# Minibinder mutations against a Burkholderia beta-glucosidase

The target is a beta-glucosidase from Burkholderia, possibly a single domain of the enzyme: MLNDPVYAEQLNMGYRWYDARNIKPMFEFGYGLSYTHFAYSGLSVSRQRDGSLSVAFTVRNDGRVAGAETPQVYLGVPYKDEPPKRLVGWEKIRLNPGEARHVHVTVSPRMQSVWDTSRNGWQVVPGGTVYVGASSRDIRLQGS

The starting design is an 82-residue minibinder: MDRFRRKLNRLERLYREVSRYQPRNGDDIIFINDLHNAVTLVEKVQERREAGEEDEDSTEMALLIAEEGEEEAEAFLRRRRQ

Computed backbone of the complex, before any changes:
């Protein structure tokens, strides 16, 4: 148990390798037993003047007990050899029954960039898809 | 300087050292992009900590990211120096 294979593998930043290799996620954010249910809605994605993406959405506890949730935001960068999505932000929230929270995550131009050898530099890749979920395997919203 | 800042500084130093090498192939490019993203995520957590928005689970996750990034960066450097 103390010798987890994830530590022995080449670092492909965990979350990508987890999806590709069905290995326990490097990040266990939000993974675990929840005694309540969280609903996600209202995804809004807008580009700011500085090139960042403003990602906003609502999480509601529509169950009967208080609980914690860690909504995660992923970006799918449409570039050769990039993973289907990469983690770009998260927020830990605790909600009472019936409570909703408006969540904001900013995705910097740096997080939208890939190295482009032909240009010998970092390039922001437009047209990415935003994914929001409770884990890398539990996507609840997507948009652009 | 606290433990988180020391880890981030080390990760940033390794990233700069890795960045001195030209990628040789697609695997190098994938690695460099992944390391770039890891540094960016850890920096984002440090910014939240400095703003007083500290979350212990987020701090621990960022430390794991940094530890894995350090290991992979060191392995990259060992390969390129041989």
């Amino acid at each position: 148990m103390l010798n987890d294979p994830v530590y022995a593998e080449q670092l492909n930043m965990g979350y990508r390798w987890y999806d590709a290799r069905n290995i326990k996620p490097m990040f266990e954010f939000g993974y675990g037993l929840s005694y309540t249910h969280f609903a996600y809605s209202g995804l809004s994605v807008s580009r700011q003047r500085d090139g960042s993406l403003s990602v906003a959405f609502t999480v509601r506890n529509d169950g009967r007990v208080a609980g914690a949730e860690t909504p995660q935001v992923y970006l799918g960068v449409p570039y050769k050899d990039e993973p289907p999505k990469r983690l770009v932000g998260w927020e830990k929230i605790r909600l009472n029954p019936g409570e909703a929270r408006h969540v904001h995550v900013t995705v910097s131009p740096r997080m939208q960039s890939v190295w482009d050898t032909s240009r010998n530099g970092w390039q922001v890749v437009p047209g990415g898809t935003v994914y929001v979920g409770a884990s890398s395997r539990d996507i609840r919203l997507q948009g652009s | 300087m606290d433990r988180f800042r020391r880890k981030l500084n080390r990760l940033e130093r390794l990233y700069r050292e890795v960045s001195r090498y030209q990628p040789r192939n697609g695997d190098d490019i994938i690695f460099i992009n992944d390391l770039h993203n890891a540094v960016t995520l850890v920096e984002k957590v440090q910014e939240r900590r400095e703003a007083g928005e500290e979350d212990e689970d987020s701090t621990e996750m960022a430390l794991l990211i940094a530890e894995e990034g350090e290991e992979e960066a060191e392995a990259f450097l060992r390969r390129r120096r041989q």

The site on the target includes strand residues R86 to W90, K92, T106, V114, W115 and W122, helical residues R110 and M111, and loop residues F27, F29, D81 and E82. The binder's second helix lies across most of this surface, while its third helix reaches the target's W90 and K92.

All structures here are modeled, and every effect on binding is a prediction drawn from them. Each design is made from and compared with the baseline, the best design so far. Mutated positions always belong to the binder.

## M to R at position 61

Changing M to R at position 61 is predicted to be tolerated, with essentially no change in rank. On the third helix, M61 packs against the target's aromatic F27, F29 and W90. Arginine keeps W90 and trades the phenylalanines for I23, while binder L64 and I65 pick up target N22 and Y18. The gains may offset the losses, and the starting design remains the baseline.

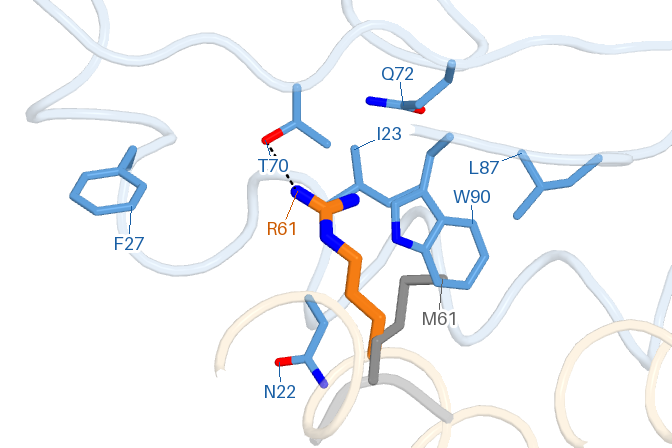
M to R at position 61 near target I23, F27 and W90, with the old side chain gray, the new one orange and target residues blue. Only one of the repeated predictions is pictured each time, with dashes for its possible hydrogen bonds; some don't hold up in repeat predictions, and the text doesn't count them.

## I to V at position 32, L to R at 41, K to R at 44, I to M at 65

This design is far less likely to bind, by the model, and is dropped. It has no reliable pose. In the baseline, I32 rests on target W122, L41 sits against L87, V88 and M111, and K44 hydrogen bonds to the backbone of V88 and T106. A charge in the hydrophobic site of L41 is a plausible cause, though it is not tested alone.

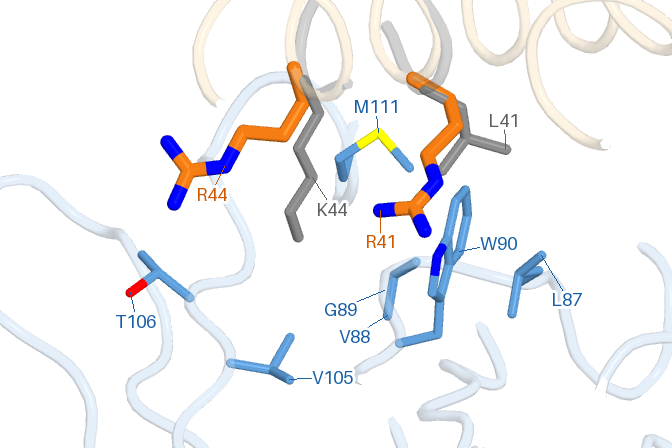
L to R at position 41 and K to R at 44, overlaid on the baseline pose near target L87, V88, T106 and M111.

## D to Y at position 34

Replacing D with Y at position 34 is predicted to strengthen binding, and this design becomes the baseline. The aspartate, on the second helix, only grazes target R16, and the tyrosine finds no consistent partner. The contacts do not explain the gain.

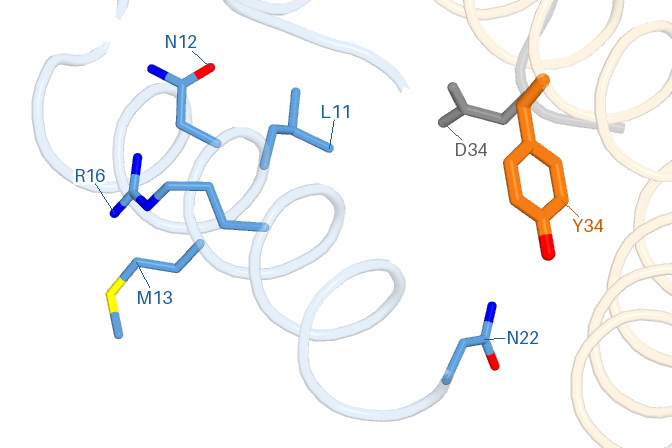
D to Y at position 34, with target M13, R16 and N22.

## S to E at position 58

The design with S to E at position 58 ranks worse, so serine stays. Both side chains pack against target W90 and hydrogen bond to it. Elsewhere, binder D55 gains a salt bridge to target K92, but binder N37 and K44 lose their hydrogen bonds to the backbone of L87, V88 and T106. The longer, charged side chain may unsettle the neighboring second helix.

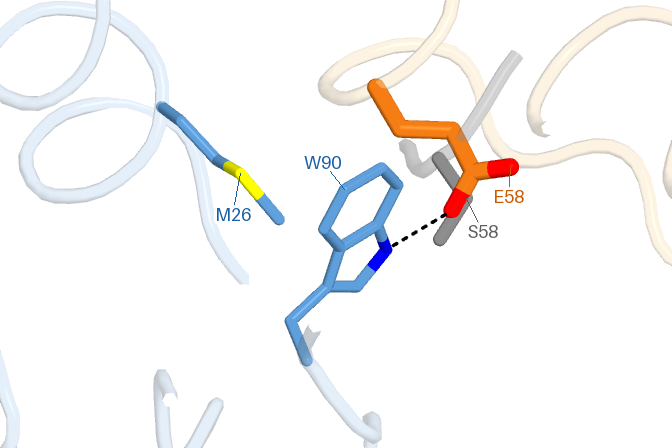
S to E at position 58, with target M26 and W90.

## L to F at position 41

Changing L to F at position 41 is computed to be strongly unfavorable and is not kept. Leucine fits against target L87, V88 and M111, whereas with phenylalanine the model cannot place the binder confidently. Both residues are hydrophobic, which suggests that this site selects for size and shape as well.

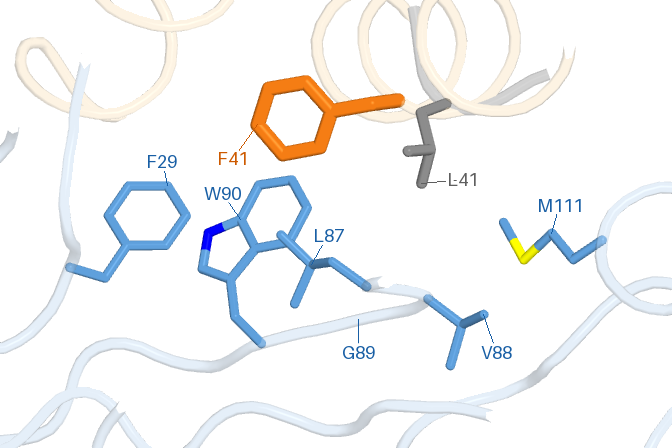
L to F at position 41, with target L87, V88, W90 and M111.

## I to R at position 30

The mutation I to R at position 30 is predicted to be advantageous and joins Y34 in the baseline. Isoleucine packs against target Y15 and D81, while arginine only brushes Y15, W17, D81 and E82. The binder shifts, bringing its Y34 against target W17. A positive charge may suit the acidic D81 and E82, although no salt bridge appears in this model.

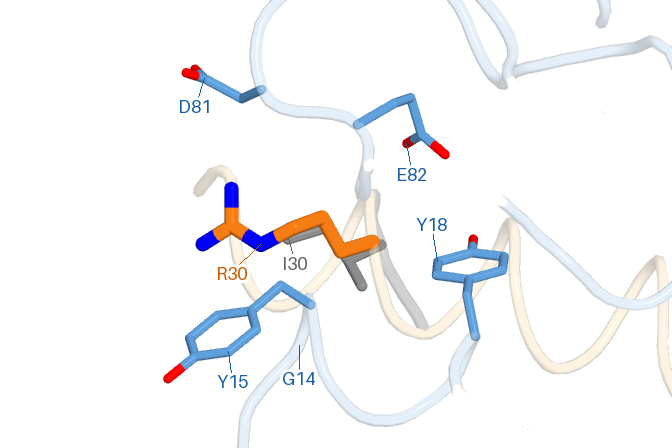
I to R at position 30, with target Y15, D81 and E82.

## N to S at position 37, E to Y at 43, E to R at 60, M to G at 61

Together these mutations are predicted to weaken binding sharply, and none is kept. S37 lacks the asparagine's hydrogen bond to the backbone of target L87, Y43 loses the salt bridge to R110, and G61 has no side chain to lay on W90. Position 60 makes no steady contact either way. In the shifted pose, binder Y15 meets target W122 and binder R48 pairs with E91, apparently too little compensation.

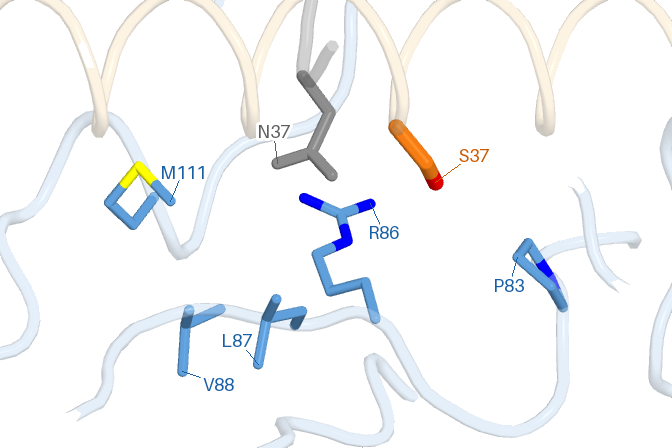
N to S at position 37, with target R86, L87 and V88.

## Y to F at position 15, V to A at 42, K to T at 44, S to D at 58

This combination ranks far worse, leaving the baseline unchanged. T44 loses the lysine's packing on target M111 and its backbone hydrogen bonds to V88 and T106, probably because it is too short. As the pose shifts, binder F15 packs against target W122, D58 keeps the serine's contacts with W90, and position 42 stays off the interface. The change at 44 is a likely contributor but is not isolated.

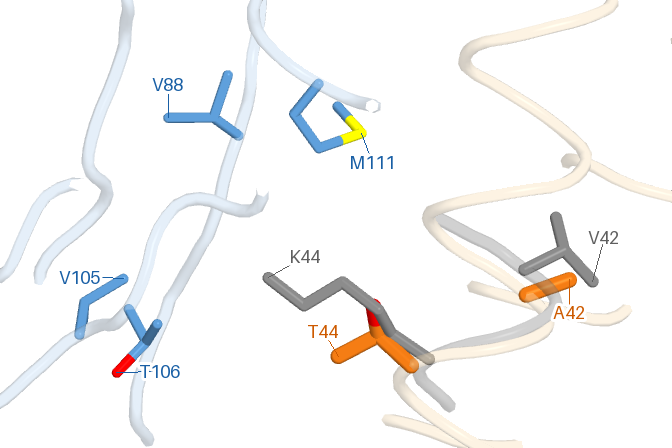
K to T at position 44 and V to A at 42, with target V88, T106 and M111.

## S to D at position 58

On its own, S to D at position 58 is computed to be unfavorable and is set aside. Packing and hydrogen bonding to target W90 persist, so the contacts give no explanation. Since glutamate also ranks worse, a small neutral residue may suit this spot beside the binder's acidic D55 and D57.

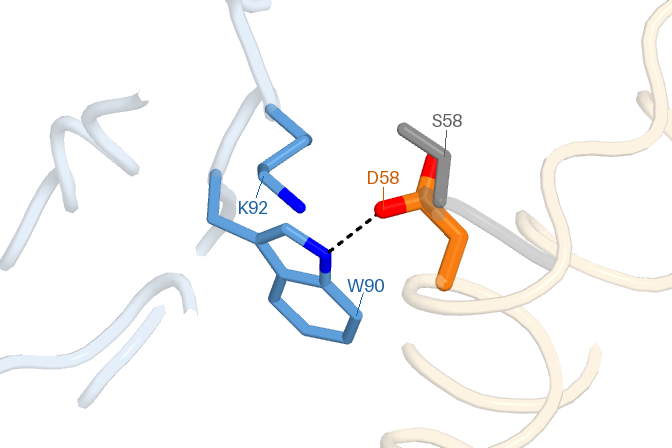
S to D at position 58, with target W90 and K92.

## F to H at position 31, D to G at 57, E to L at 67, E to M at 68

These mutations are predicted to be highly damaging and are discarded. H31 loses the phenylalanine's packing on target W17, and G57 gives up both the salt bridge to K92 and contact with F29. L67 has no steady partner, and M68 merely grazes target R16. The binder shifts and its S58 loses the hydrogen bond to W90, suggesting a looser hold by the third helix.

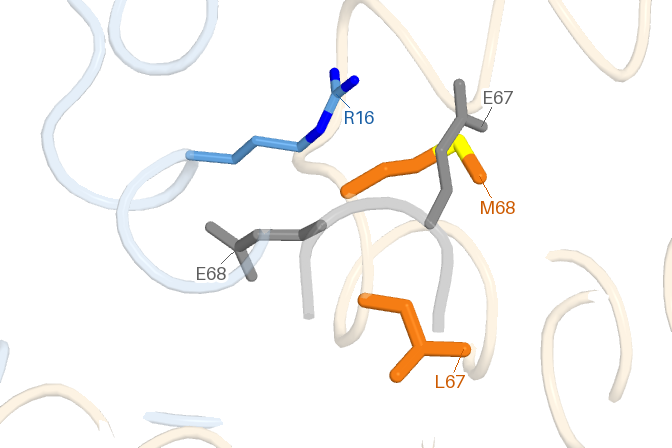
E to L at position 67 and E to M at 68 near target R16, with the old binder overlaid on the new pose.

## Q to R at position 22, L to F at 41, E to W at 43, M to L at 61

By the model, this design is much less likely to bind, and the baseline stands. The binder adopts a different pose, with F41 against target M13, L87 and W90, away from V88 and M111. W43 packs on target R110 and M111 but cannot form the glutamate's salt bridge. L61 is off W90, and loop residue R22 has no steady contact. Phenylalanine at 41 already fares badly alone and could account for much of the loss.

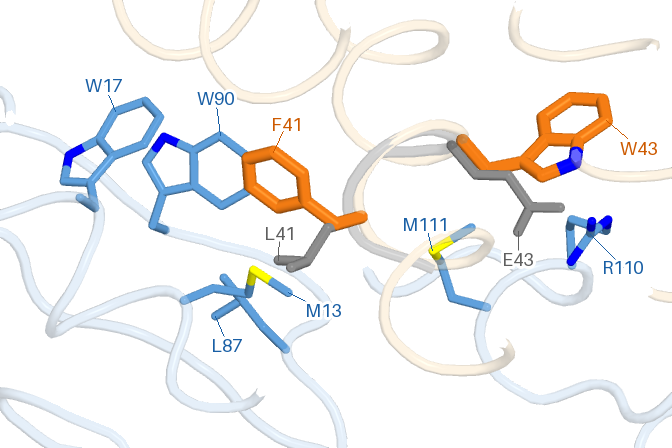
L to F at position 41 and E to W at 43 near target L87, W90, R110 and M111, with the old binder overlaid on the new pose.

## R to G at position 30, D to E at 55, D to E at 57, M to Y at 61

This set ranks far below the baseline and is not carried forward. No dependable pose emerges. Glycine removes the favored arginine and may destabilize the second helix, the two acids near target K92 grow longer, and a bulky ring replaces the methionine on W90. Their effects cannot be separated.

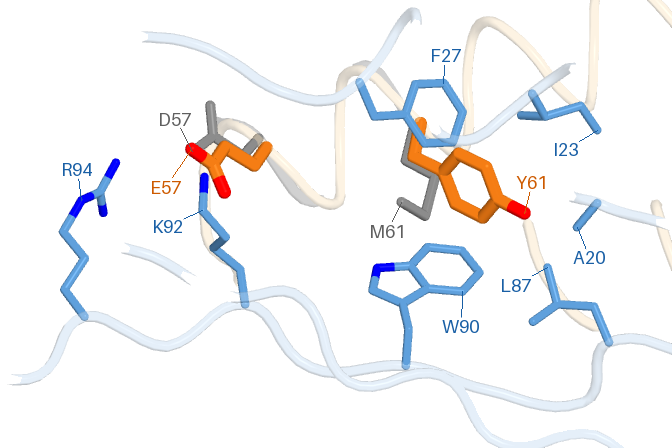
M to Y at position 61 and D to E at 57, overlaid on the baseline pose near target F27, W90 and K92.

## Y to V at position 34

Changing Y to V at position 34 is predicted to weaken binding greatly, so tyrosine stays. In a shifted pose, valine still packs against target W17 and adds Y18, so lost contacts are not the explanation. Valine and the original aspartate are both small and poor helix formers, which may be why tyrosine does better than either.

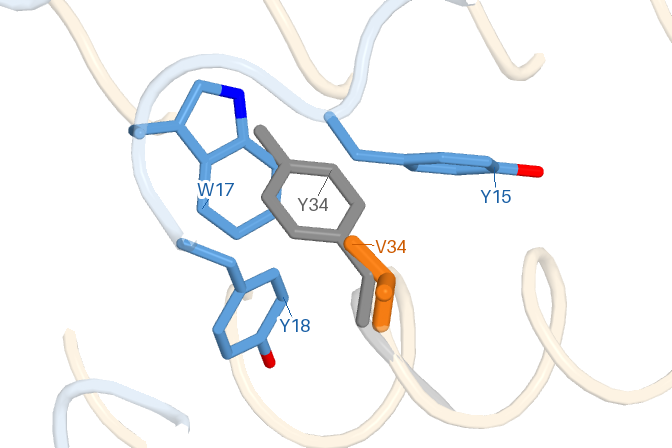
Y to V at position 34, with target Y15, W17 and Y18.

## I to D at position 32, L to V at 64, E to D at 67, E to N at 71

The combination is computed to be very unfavorable and is dropped, with no convincing pose. Only I32 has a steady contact in the baseline, against target W122, and aspartate is a poor match for that aromatic face. The other mutations could also weaken the third helix.

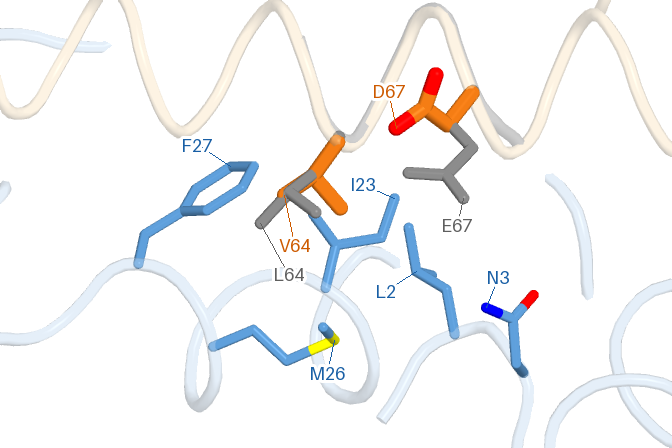
L to V at position 64 and E to D at 67, overlaid on the baseline pose near target I23, M26 and F27.

## Q to N at position 22, N to V at 33, L to F at 41, K to S at 44

This design ranks much worse, and the baseline is retained. The model cannot settle on a pose. Valine's side chain cannot make the hydrogen bonds from N33 to target E82 and the W115 backbone, and serine lacks the reach of K44. The design also carries F41, which is predicted to be damaging by itself.

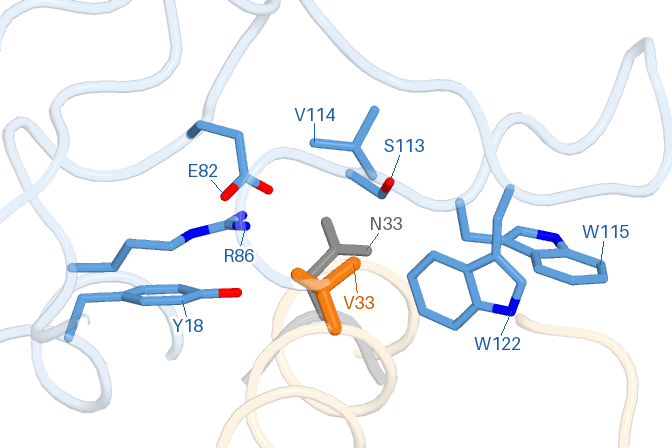
N to V at position 33, overlaid on the baseline pose near target E82, V114 and W115.

## F to M at position 31, Y to E at 34, L to R at 41, E to K at 67

Predicted binding weakens steeply with these mutations, and none is adopted. The binder's placement is uncertain. Both aromatic residues that pack on target W17 are gone, and arginine again replaces the leucine facing L87, V88 and M111. Either change could be costly, while position 67 has no steady contact to lose.

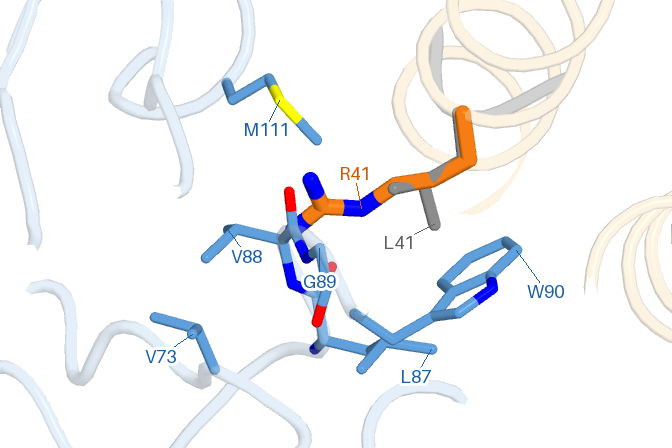
L to R at position 41, overlaid on the baseline pose near target L87, V88 and M111.

## D to L at position 27, H to R at 36, D to N at 55, E to D at 72

The design ranks far worse and does not replace the baseline. R36 keeps the histidine's packing on target R110 and W122 and adds a hydrogen bond to S113, but puts a positive charge close to R110. L27 and N55 make little contact. Repulsion at 36 may outweigh the gains, which include salt bridges from binder D72 and R48 to target R16 and E91.

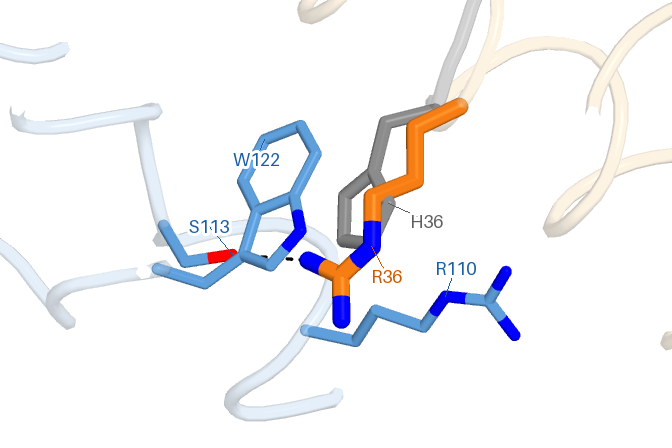
H to R at position 36, with target R110, S113 and W122.

## H to N at position 36, E to A at 60, E to D at 67, E to R at 72

This design is more likely to bind, by the model, and becomes the baseline. N36 keeps the packing on target R110 and W122 and hydrogen bonds to both the side chain and backbone of R110, with no like charge to repel it. R72 packs against target D19 and A20, where glutamate only skimmed W17. A60 and D67 have no steady partners, and binder Y34 leaves W17 as the pose shifts. Positions 36 and 72 are the likeliest sources of the gain, but neither is tested alone.

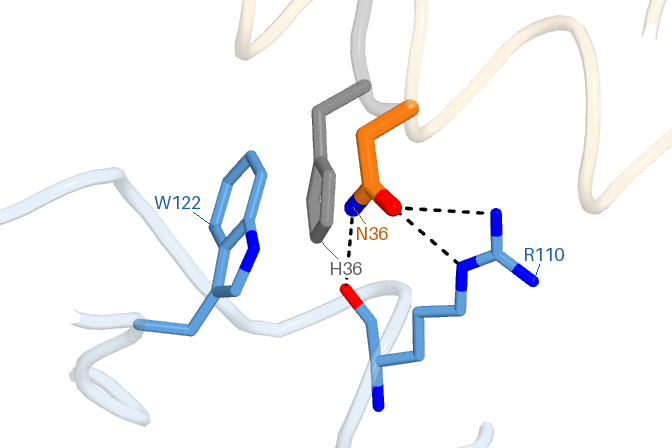
H to N at position 36, with target R110 and W122.

## The final design

The best design overall carries R30, Y34, N36, A60, D67 and R72: MDRFRRKLNRLERLYREVSRYQPRNGDDIRFINYLNNAVTLVEKVQERREAGEEDEDSTAMALLIADEGEERAEAFLRRRRQ

It ranks far better than the starting design, and its interface is modeled with confidence. In this complex, binder R30 forms a salt bridge with target D81, and binder Y34 packs against target A20 and I23.

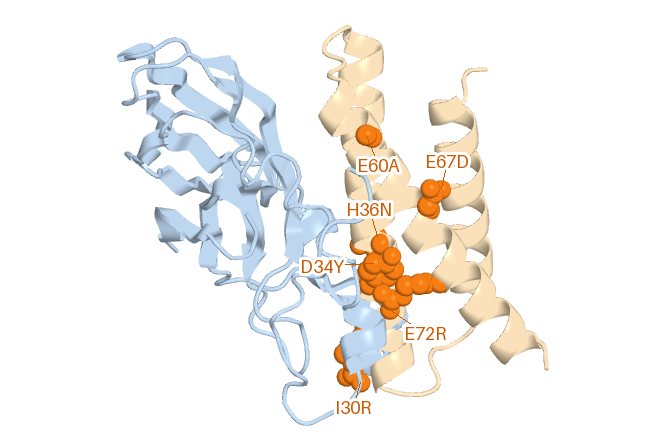
The final complex, with the target pale blue, the binder pale orange and side chains that differ from the start as orange spheres.

## What this target wants from a binder

The predictions favor a second helix anchored by leucine at 41 against target L87, V88 and M111, with a hydrophobic residue at 32 on W122. Polar side chains surround this core: binder N33 bonds to target E82 and the W115 backbone, while N37 and the long K44 reach the backbone at L87, V88 and T106. Target R110 is met by neutral hydrogen bonding from binder N36 and T40 and an acid at 43. Single mutations support arginine at 30 and tyrosine at 34.

On the third helix, the models favor serine at 58 and a long, flexible residue at 61 against target W90, with aspartates at 55 and 57 pairing with K92.

The clearest things to avoid are phenylalanine at 41, valine at 34 and acids at 58. Evidence from combined mutations also argues, less firmly, against a charge at 32 or 41, arginine at 36 beside target R110, and short side chains at 44.